User: Which surface of the target does this minibinder cover? The target is the glycerol operon regulatory protein from Pseudonocardiaceae.

Target sequence: MQSVERVAGVLLCFTRGEPELGVTDIAQRLDLPKSAVHRVLEALTKTGLTTKEQERGRYRLGPRATELSLATLGTVDVRALALPVMEELRDTTGETVTLSFLIGSMRVYVAQAESRQDVRMTVEVGRRAPLYAGASGRALLMTFTETELDQYLDEVELTPLTEHTVRDRDTLREVLAADRARGYADSRGERDAYAAAVAAPITGRGSRAFACFSVCGPHARLAEAARETCGPAVVAAAATVSEMLRGT

Starting binder: SMEKRISIDNIRNKLKEKSGEEFAEFFDELSDETIAELGELLSRHLLGDSDNYDFSVEDGYLIIREKN

Computed backbone of the complex, before any changes:
Amino acid sequence: MQSVERVAGVLLCFTRGEPELGVTDIAQRLDLPKSAVHRVLEALTKTGLTTKEQERGRYRLGPRATELSLATLGTVDVRALALPVMEELRDTTGETVTLSFLIGSMRVYVAQAESRQDVRMTVEVGRRAPLYAGASGRALLMTFTETELDQYLDEVELTPLTEHTVRDRDTLREVLAADRARGYADSRGERDAYAAAVAAPITGRGSRAFACFSVCGPHARLAEAARETCGPAVVAAAATVSEMLRGT
Amino acid sequence: SMEKRISIDNIRNKLKEKSGEEFAEFFDELSDETIAELGELLSRHLLGDSDNYDFSVEDGYLIIREKN
Repeated sequence: MQSVERVAGVLLCFTRGEPELGVTDIAQRLDLPKSAVHRVLEALTKTGLTTKEQERGRYRLGPRATELSLATLGTVDVRALALPVMEELRDTTGETVTLSFLIGSMRVYVAQAESRQDVRMTVEVGRRAPLYAGASGRALLMTFTETELDQYLDEVELTPLTEHTVRDRDTLREVLAADRARGYADSRGERDAYAAAVAAPITGRGSRAFACFSVCGPHARLAEAARETCGPAVVAAAATVSEMLRGT
Repeated sequence: SMEKRISIDNIRNKLKEKSGEEFAEFFDELSDETIAELGELLSRHLLGDSDNYDFSVEDGYLIIREKN
């Protein structure tokens, strides 16, 4: 009982605003010997609940914590349904395929099928990203009603991430109108100057997306012509998963 | 705004299911209060900025409210 509460206590030290913690900090907070904290962190790291950073003996919540977080929030196991579709899309396009969920006013990467090429885009599962920049976020925004989009724009600051990031509300609305007409979001350099992507929304019974797929890669490979080919492909993949979700 | 209610028993069961056999008994031995605290921490891990969300506990439920 006491050792169980000690393990829980160590986990609970990982709060917002402190992405990494060291053994000394945790030991001081919990009034525990450093050796006891170190043993708990090693056990937690073996399970993937924490990850040891490459230097200075600091720790953060690990990939198992991300999995538990998704389960705690009561999401359908969309990743399991989506992964085979993502792998096929990755194989067909040659580029990395990502799955993101809409959570609040942000999106979270929840899965990827990495490109097999040496130079490739990758994402960190569990990482949050804004909706206004990049194909994945716009694939979600393009399914918002005018009221929902107005509310989003009233709450967000359109901070430029690159020289290509859309910076104002009227331009974002125009870009979204083009995305809706095309049927997928198309982006070059909006979050990373050397990356490009196309993305499509995943829906349930309604028209509002809760998730999206993207095909992303270096803009040198994923140029305009390649994106015109990948766009319909990502739409078809997203539609496949959307249909599976309606059937289950 | 949105409100989500998650039963503490459901949180405990999902933690047990997803954590592997060596941790299943661990989660059974934790109090409801500690399970709720873990639920909040794990939710914030995905949701990010806690200033956008309020967390509370009522009658065996973790309550998550999104601020406007």

Advisor: It covers a largely hydrophobic, helical surface that includes target Val4, Leu11, Leu12, Leu44 and much of Arg64 to Leu73. All structures and outcomes here are computed predictions, with no binding measured.

User: What does D49H+E66R do to the starting baseline?

Advisor: Binder Asp49, in a loop, grazes target Arg16, while binder Glu66, in strand 3, has no steady partner. Predicted affinity increases, and the pair joins the baseline. His49 rests against target Gly17, and Arg66 forms a salt bridge with target Glu155. Either could account for the gain.

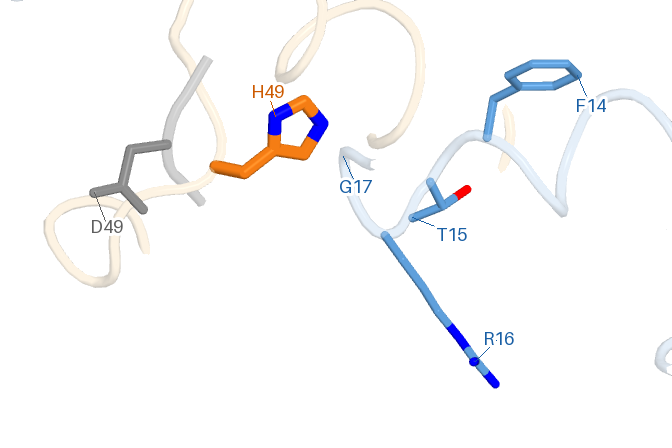
D49H beside target Arg16 and Gly17, with the old side chain gray, the new one orange and target residues blue. Only one of the repeated predictions is pictured each time, with dashes for its possible hydrogen bonds; the discussion ignores those that don't recur across predictions.

User: What about K18F in helix 1?

Advisor: Binder Lys18 touches target Ala71. Predicted binding is about the same, so the baseline stays. Phe18 spreads across target Arg64, Glu67, Leu68 and Ala71, but contacts elsewhere come and go, perhaps offsetting the added packing.

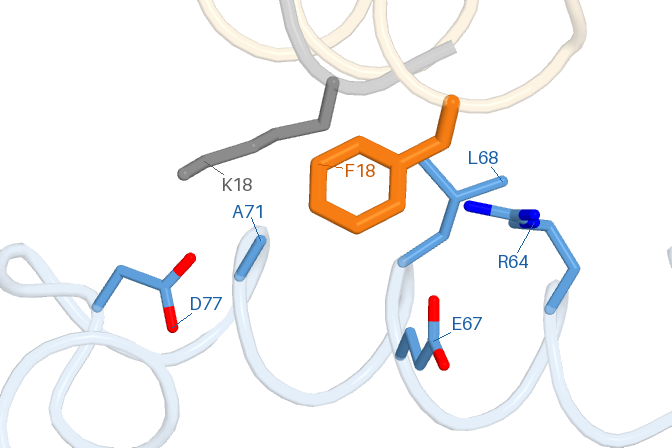
K18F with target Arg64, Glu67, Leu68 and Ala71.

User: And S19Q+E29W?

Advisor: Binder Ser19, in helix 1, brushes target Arg64 and Leu68; binder Glu29, in helix 2, meets target Val4. This design is inferior by the score and is dropped. Gln19 remains peripheral, while Trp29 trades target Val4 for Met1. That exchange may be costly, though neither substitution is isolated.

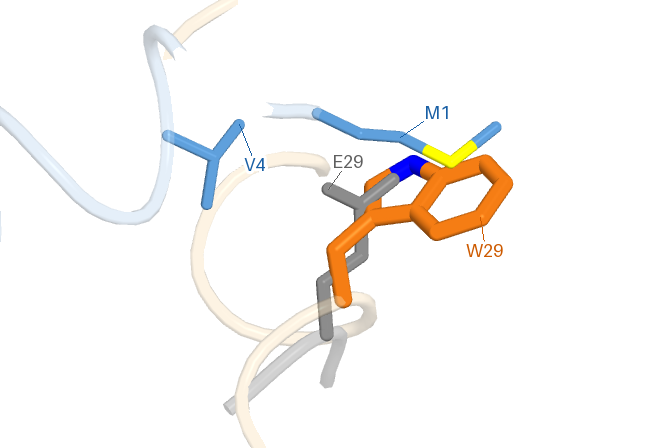
E29W near target Met1 and Val4.

User: How does F26G+T34I fare?

Advisor: Binder Phe26, in helix 2, covers target Val4, Val7 and Ala8; binder Thr34, in helix 3, skims target Ala8 and Leu12. Predicted affinity holds level, and neither is kept. Both new residues make only glancing contact, suggesting the ring at 26 is dispensable.

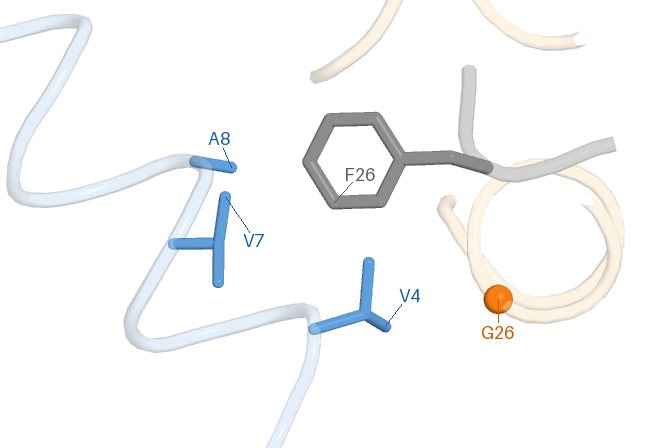
F26G opposite target Val4, Val7 and Ala8.

User: What happens with F26D+E29Q?

Advisor: Binder Phe26 covers that same patch, sharing target Val4 with binder Glu29. The design is more likely to bind, by the model, and becomes the baseline. Both new residues touch target Val4, and binder Lys18 gains a salt bridge to target Glu67. The binder may settle differently, but neither substitution can take sole credit.

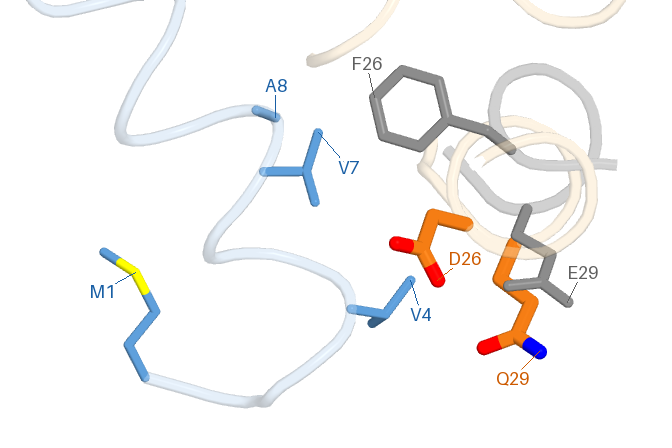
F26D+E29Q beside target Val4, Val7 and Ala8.

User: And L38A, in helix 3?

Advisor: Binder Leu38 nestles against target Leu11 and Leu12. Predicted binding is far weaker, so leucine stays. Ala38 scarcely reaches target Leu12, probably leaving a hydrophobic gap.

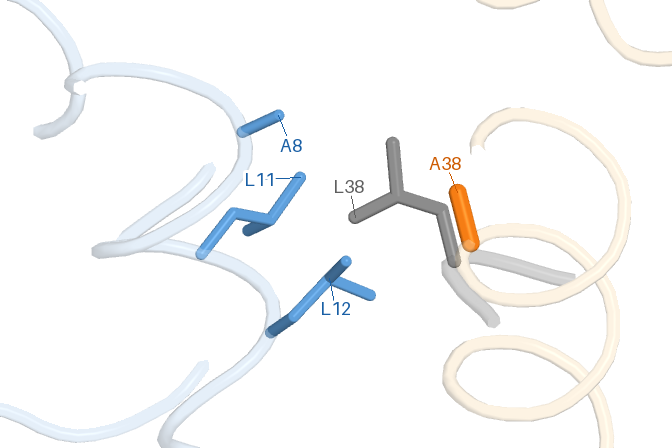
L38A facing target Ala8, Leu11 and Leu12.

User: What does L46T do, further along that helix?

Advisor: Binder Leu46 contacts target Ser69, Leu70, Leu73, Ile103 and Val108. Predicted affinity decreases, and the baseline stands. Thr46 hydrogen-bonds to target Ser69 and packs only against Leu73, while binder Lys18 loses its salt bridge. A hydroxyl may suit this greasy patch poorly.

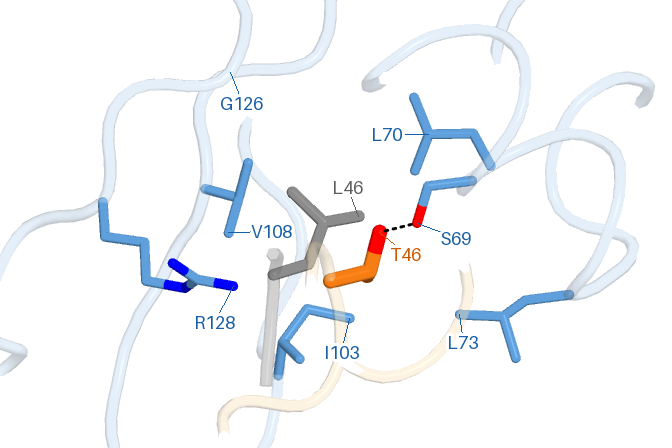
L46T among target Ser69, Leu70, Leu73, Ile103 and Val108.

User: How about F23Y+L38I?

Advisor: Binder Phe23, in a loop, sits against target Val7, Ala43, Leu44 and Thr47; binder Leu38 meets target Leu11 and Leu12. The pair is far inferior by the score and is discarded. Tyr23 loses target Leu44 and Thr47, Ile38 loses target Leu11, and binder Arg66 loses its salt bridge. The added hydroxyl, the altered branching or both may spoil the fit.

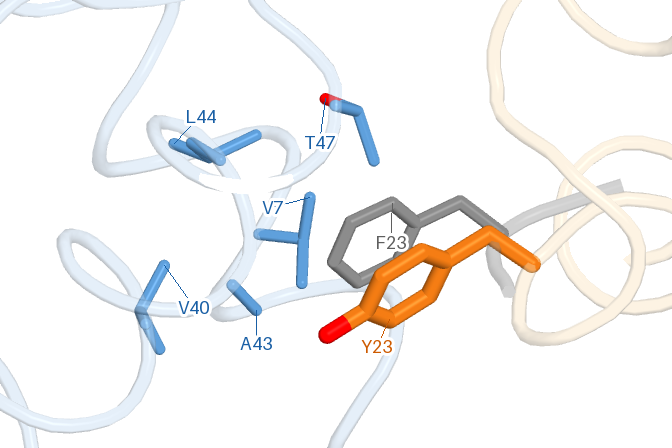
F23Y with target Val7, Ala43, Leu44 and Thr47.

User: What does K18F do on the current baseline?

Advisor: Binder Lys18 now bridges to target Glu67 and touches target Leu68 and the similarly charged Arg64. Predicted binding is stronger, and K18F is carried forward. The ring lies across target Arg64, Glu67, Leu68 and Ala71, and a backbone hydrogen bond forms with Arg64. Relief of charge repulsion, a contact not seen in the earlier K18F trial, may explain the different outcome.

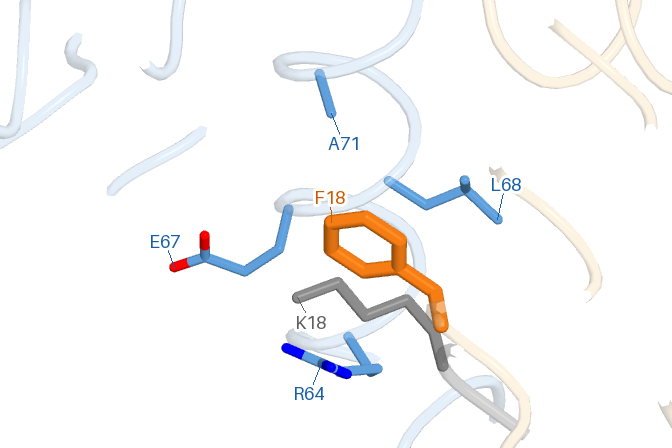
K18F alongside target Arg64, Glu67, Leu68 and Ala71.

User: And K14L, also in helix 1?

Advisor: Binder Lys14 leans on target Ala71. The design is about as likely to bind, by the model, so lysine remains. Leu14 keeps the same partner, suggesting that charge matters little here.

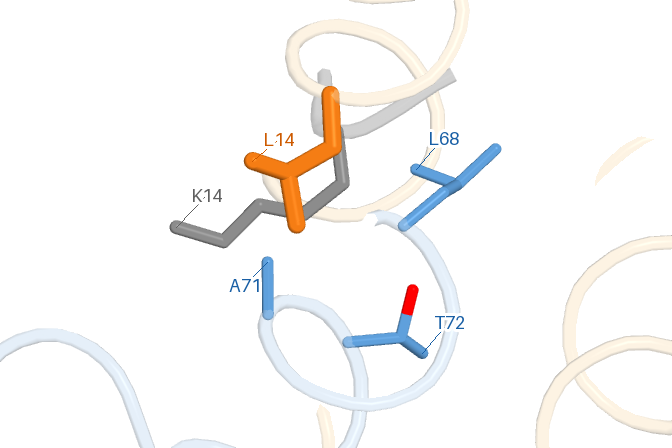
K14L near target Leu68, Ala71 and Thr72.

User: What comes of L41F+I64Y?

Advisor: Binder Leu41, in helix 3, contacts target Leu11, Phe14 and Thr15; binder Ile64, in strand 3, grazes target Leu73. Predicted affinity decreases sharply, and both are dropped. Phe41 adds target Leu12 and Leu61, and Tyr64 settles on target Leu73, but binder Lys4, Asp26 and Leu30 lose contacts. Either bulky ring might displace the binder.

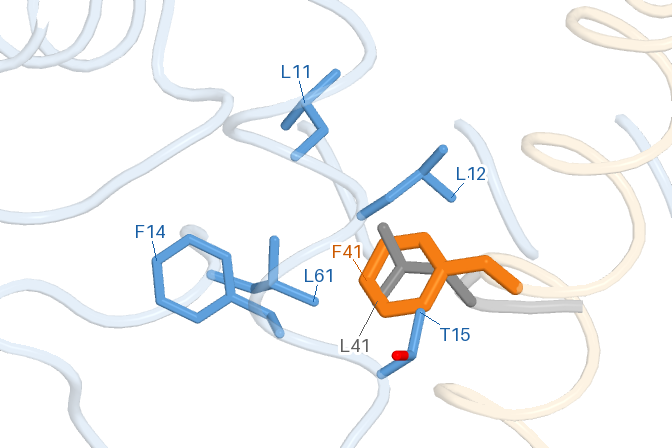
L41F among target Leu11, Leu12, Phe14, Thr15 and Leu61.

User: What about K14L+L46I?

Advisor: Binder Lys14 touches target Ala71, and binder Leu46 touches target Ser69, Leu70 and Leu73. The result is comparable by the score, leaving the baseline in place. Those contacts persist and Ile46 adds target Val108, perhaps balanced by losses at binder Phe23, Asp26 and Leu30.

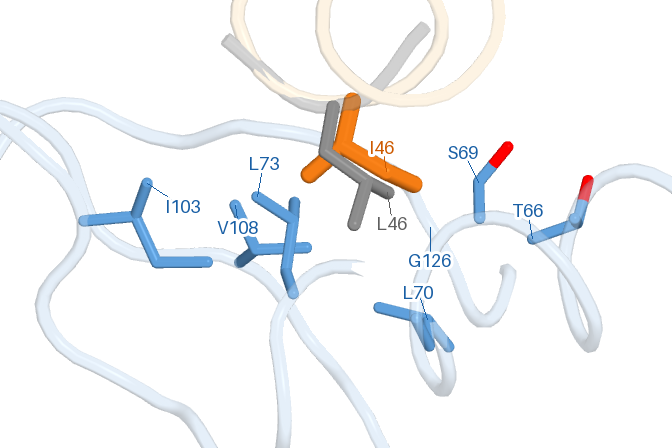
L46I with target Ser69, Leu70, Leu73 and Val108.

User: And K14L+E37Q?

Advisor: Binder Lys14 meets target Ala71; binder Glu37, in helix 3, meets target Leu12. Predicted affinity is essentially unchanged, and neither is adopted. Both replacements keep their partners, which are nonpolar and presumably indifferent to the lost charges.

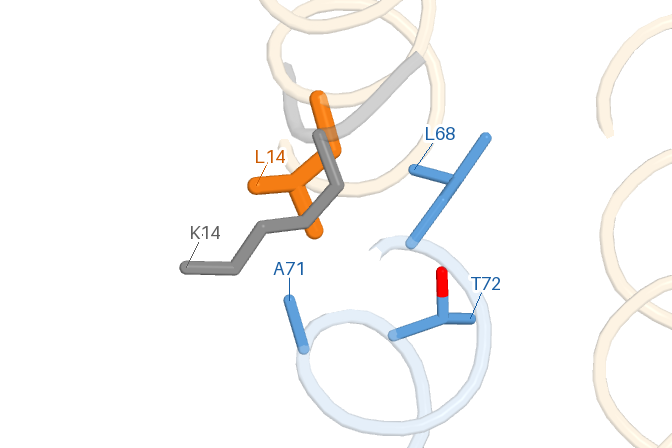
K14L beside target Leu68, Ala71 and Thr72.

User: How does E37Q+L46I compare?

Advisor: Binder Glu37 rests on target Leu12, and binder Leu46 on target Ser69, Leu70 and Leu73. Predicted binding is similar, so the baseline holds. Gln37 keeps its contact, while Ile46 adds target Val108 and a backbone hydrogen bond to target Arg128. The contacts do not explain why no gain follows.

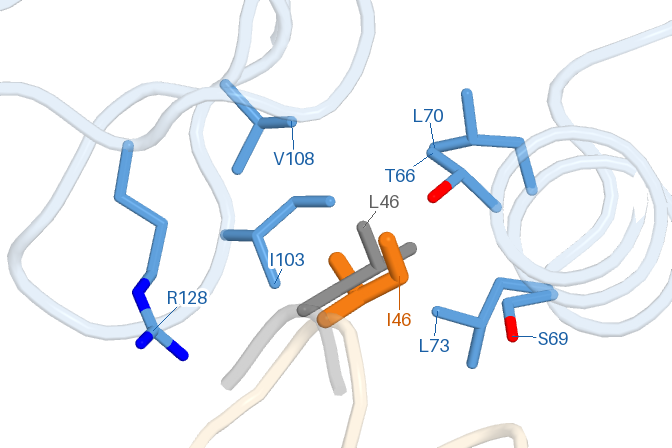
L46I near target Ser69, Leu73, Val108 and Arg128.

User: What does K14R+L15M do?

Advisor: In helix 1, binder Lys14 touches target Ala71, and binder Leu15 now only skims target Leu68. By the score, the design roughly ties the baseline and is not kept. Arg14 retains its partner and Met15 packs against target Leu68, apparently adding little.

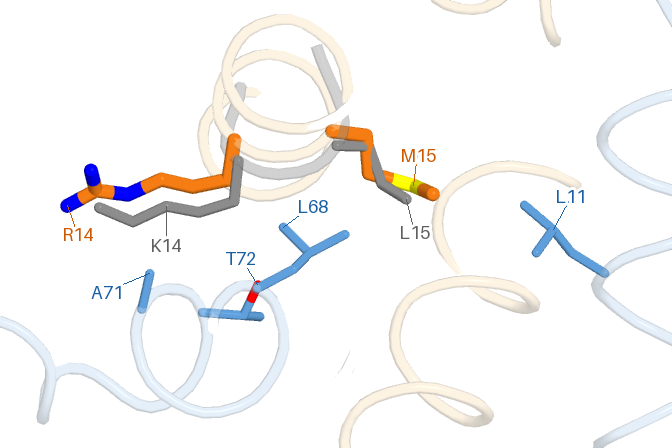
K14R+L15M with target Leu11, Leu68, Ala71 and Thr72.

User: And L46A+R66K?

Advisor: Binder Leu46 covers target Ser69, Leu70 and Leu73, while binder Arg66 pairs with target Glu155. Predicted affinity barely moves, and the baseline remains. Ala46 keeps only target Ser69, and Lys66 has no steady contact. Neither the bulk nor the salt bridge seems essential, though new contacts from binder Glu22 and Leu41 may compensate.

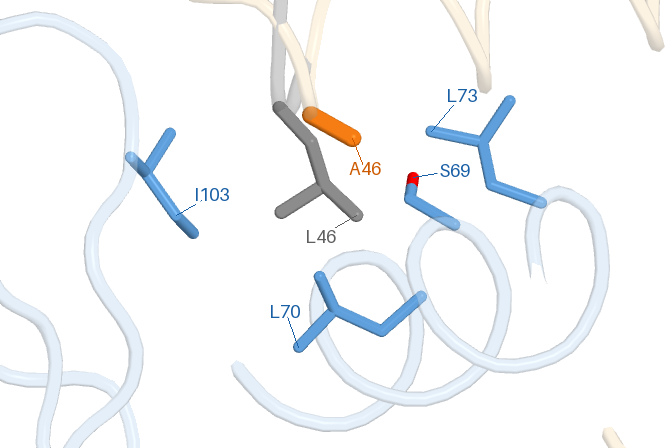
L46A near target Ser69, Leu70 and Leu73, with the old binder laid onto the new pose.

User: Which design is best overall?

Advisor: The one carrying K18F+F26D+E29Q+D49H+E66R. Its predicted binding is far stronger than the starting design's, and its interface is confidently modelled.

Final binder: SMEKRISIDNIRNKLKEFSGEEFAEDFDQLSDETIAELGELLSRHLLGHSDNYDFSVEDGYLIIRRKN

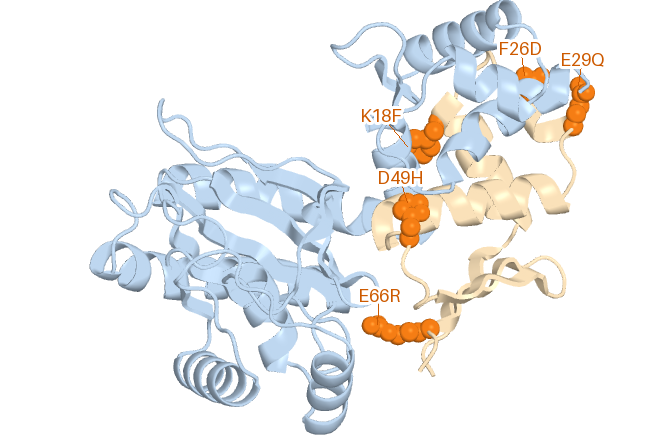
The final complex, with the target pale blue, the binder pale orange and the substituted side chains as orange spheres.

User: What does this target want from a binder?

Advisor: The predictions favor closely fitted hydrophobic side chains. The clearest cases are binder Leu38 against target Leu11 and Leu12, and binder Phe18 across target Arg64 to Ala71, which helps once F26D+E29Q is present. Paired trials also suggest keeping binder Phe23 and Leu41. Binder Leu42 and His45 contact the target too, but are untested.

On the binder, position 46 appears to prefer a nonpolar side chain, with latitude in size, while 14 and 37 tolerate the changes tried. Asp26 with Gln29, and His49 with Arg66, are favored as pairs. The predictions argue against alanine at 38, threonine at 46, and the combinations S19Q+E29W, F23Y+L38I and L41F+I64Y.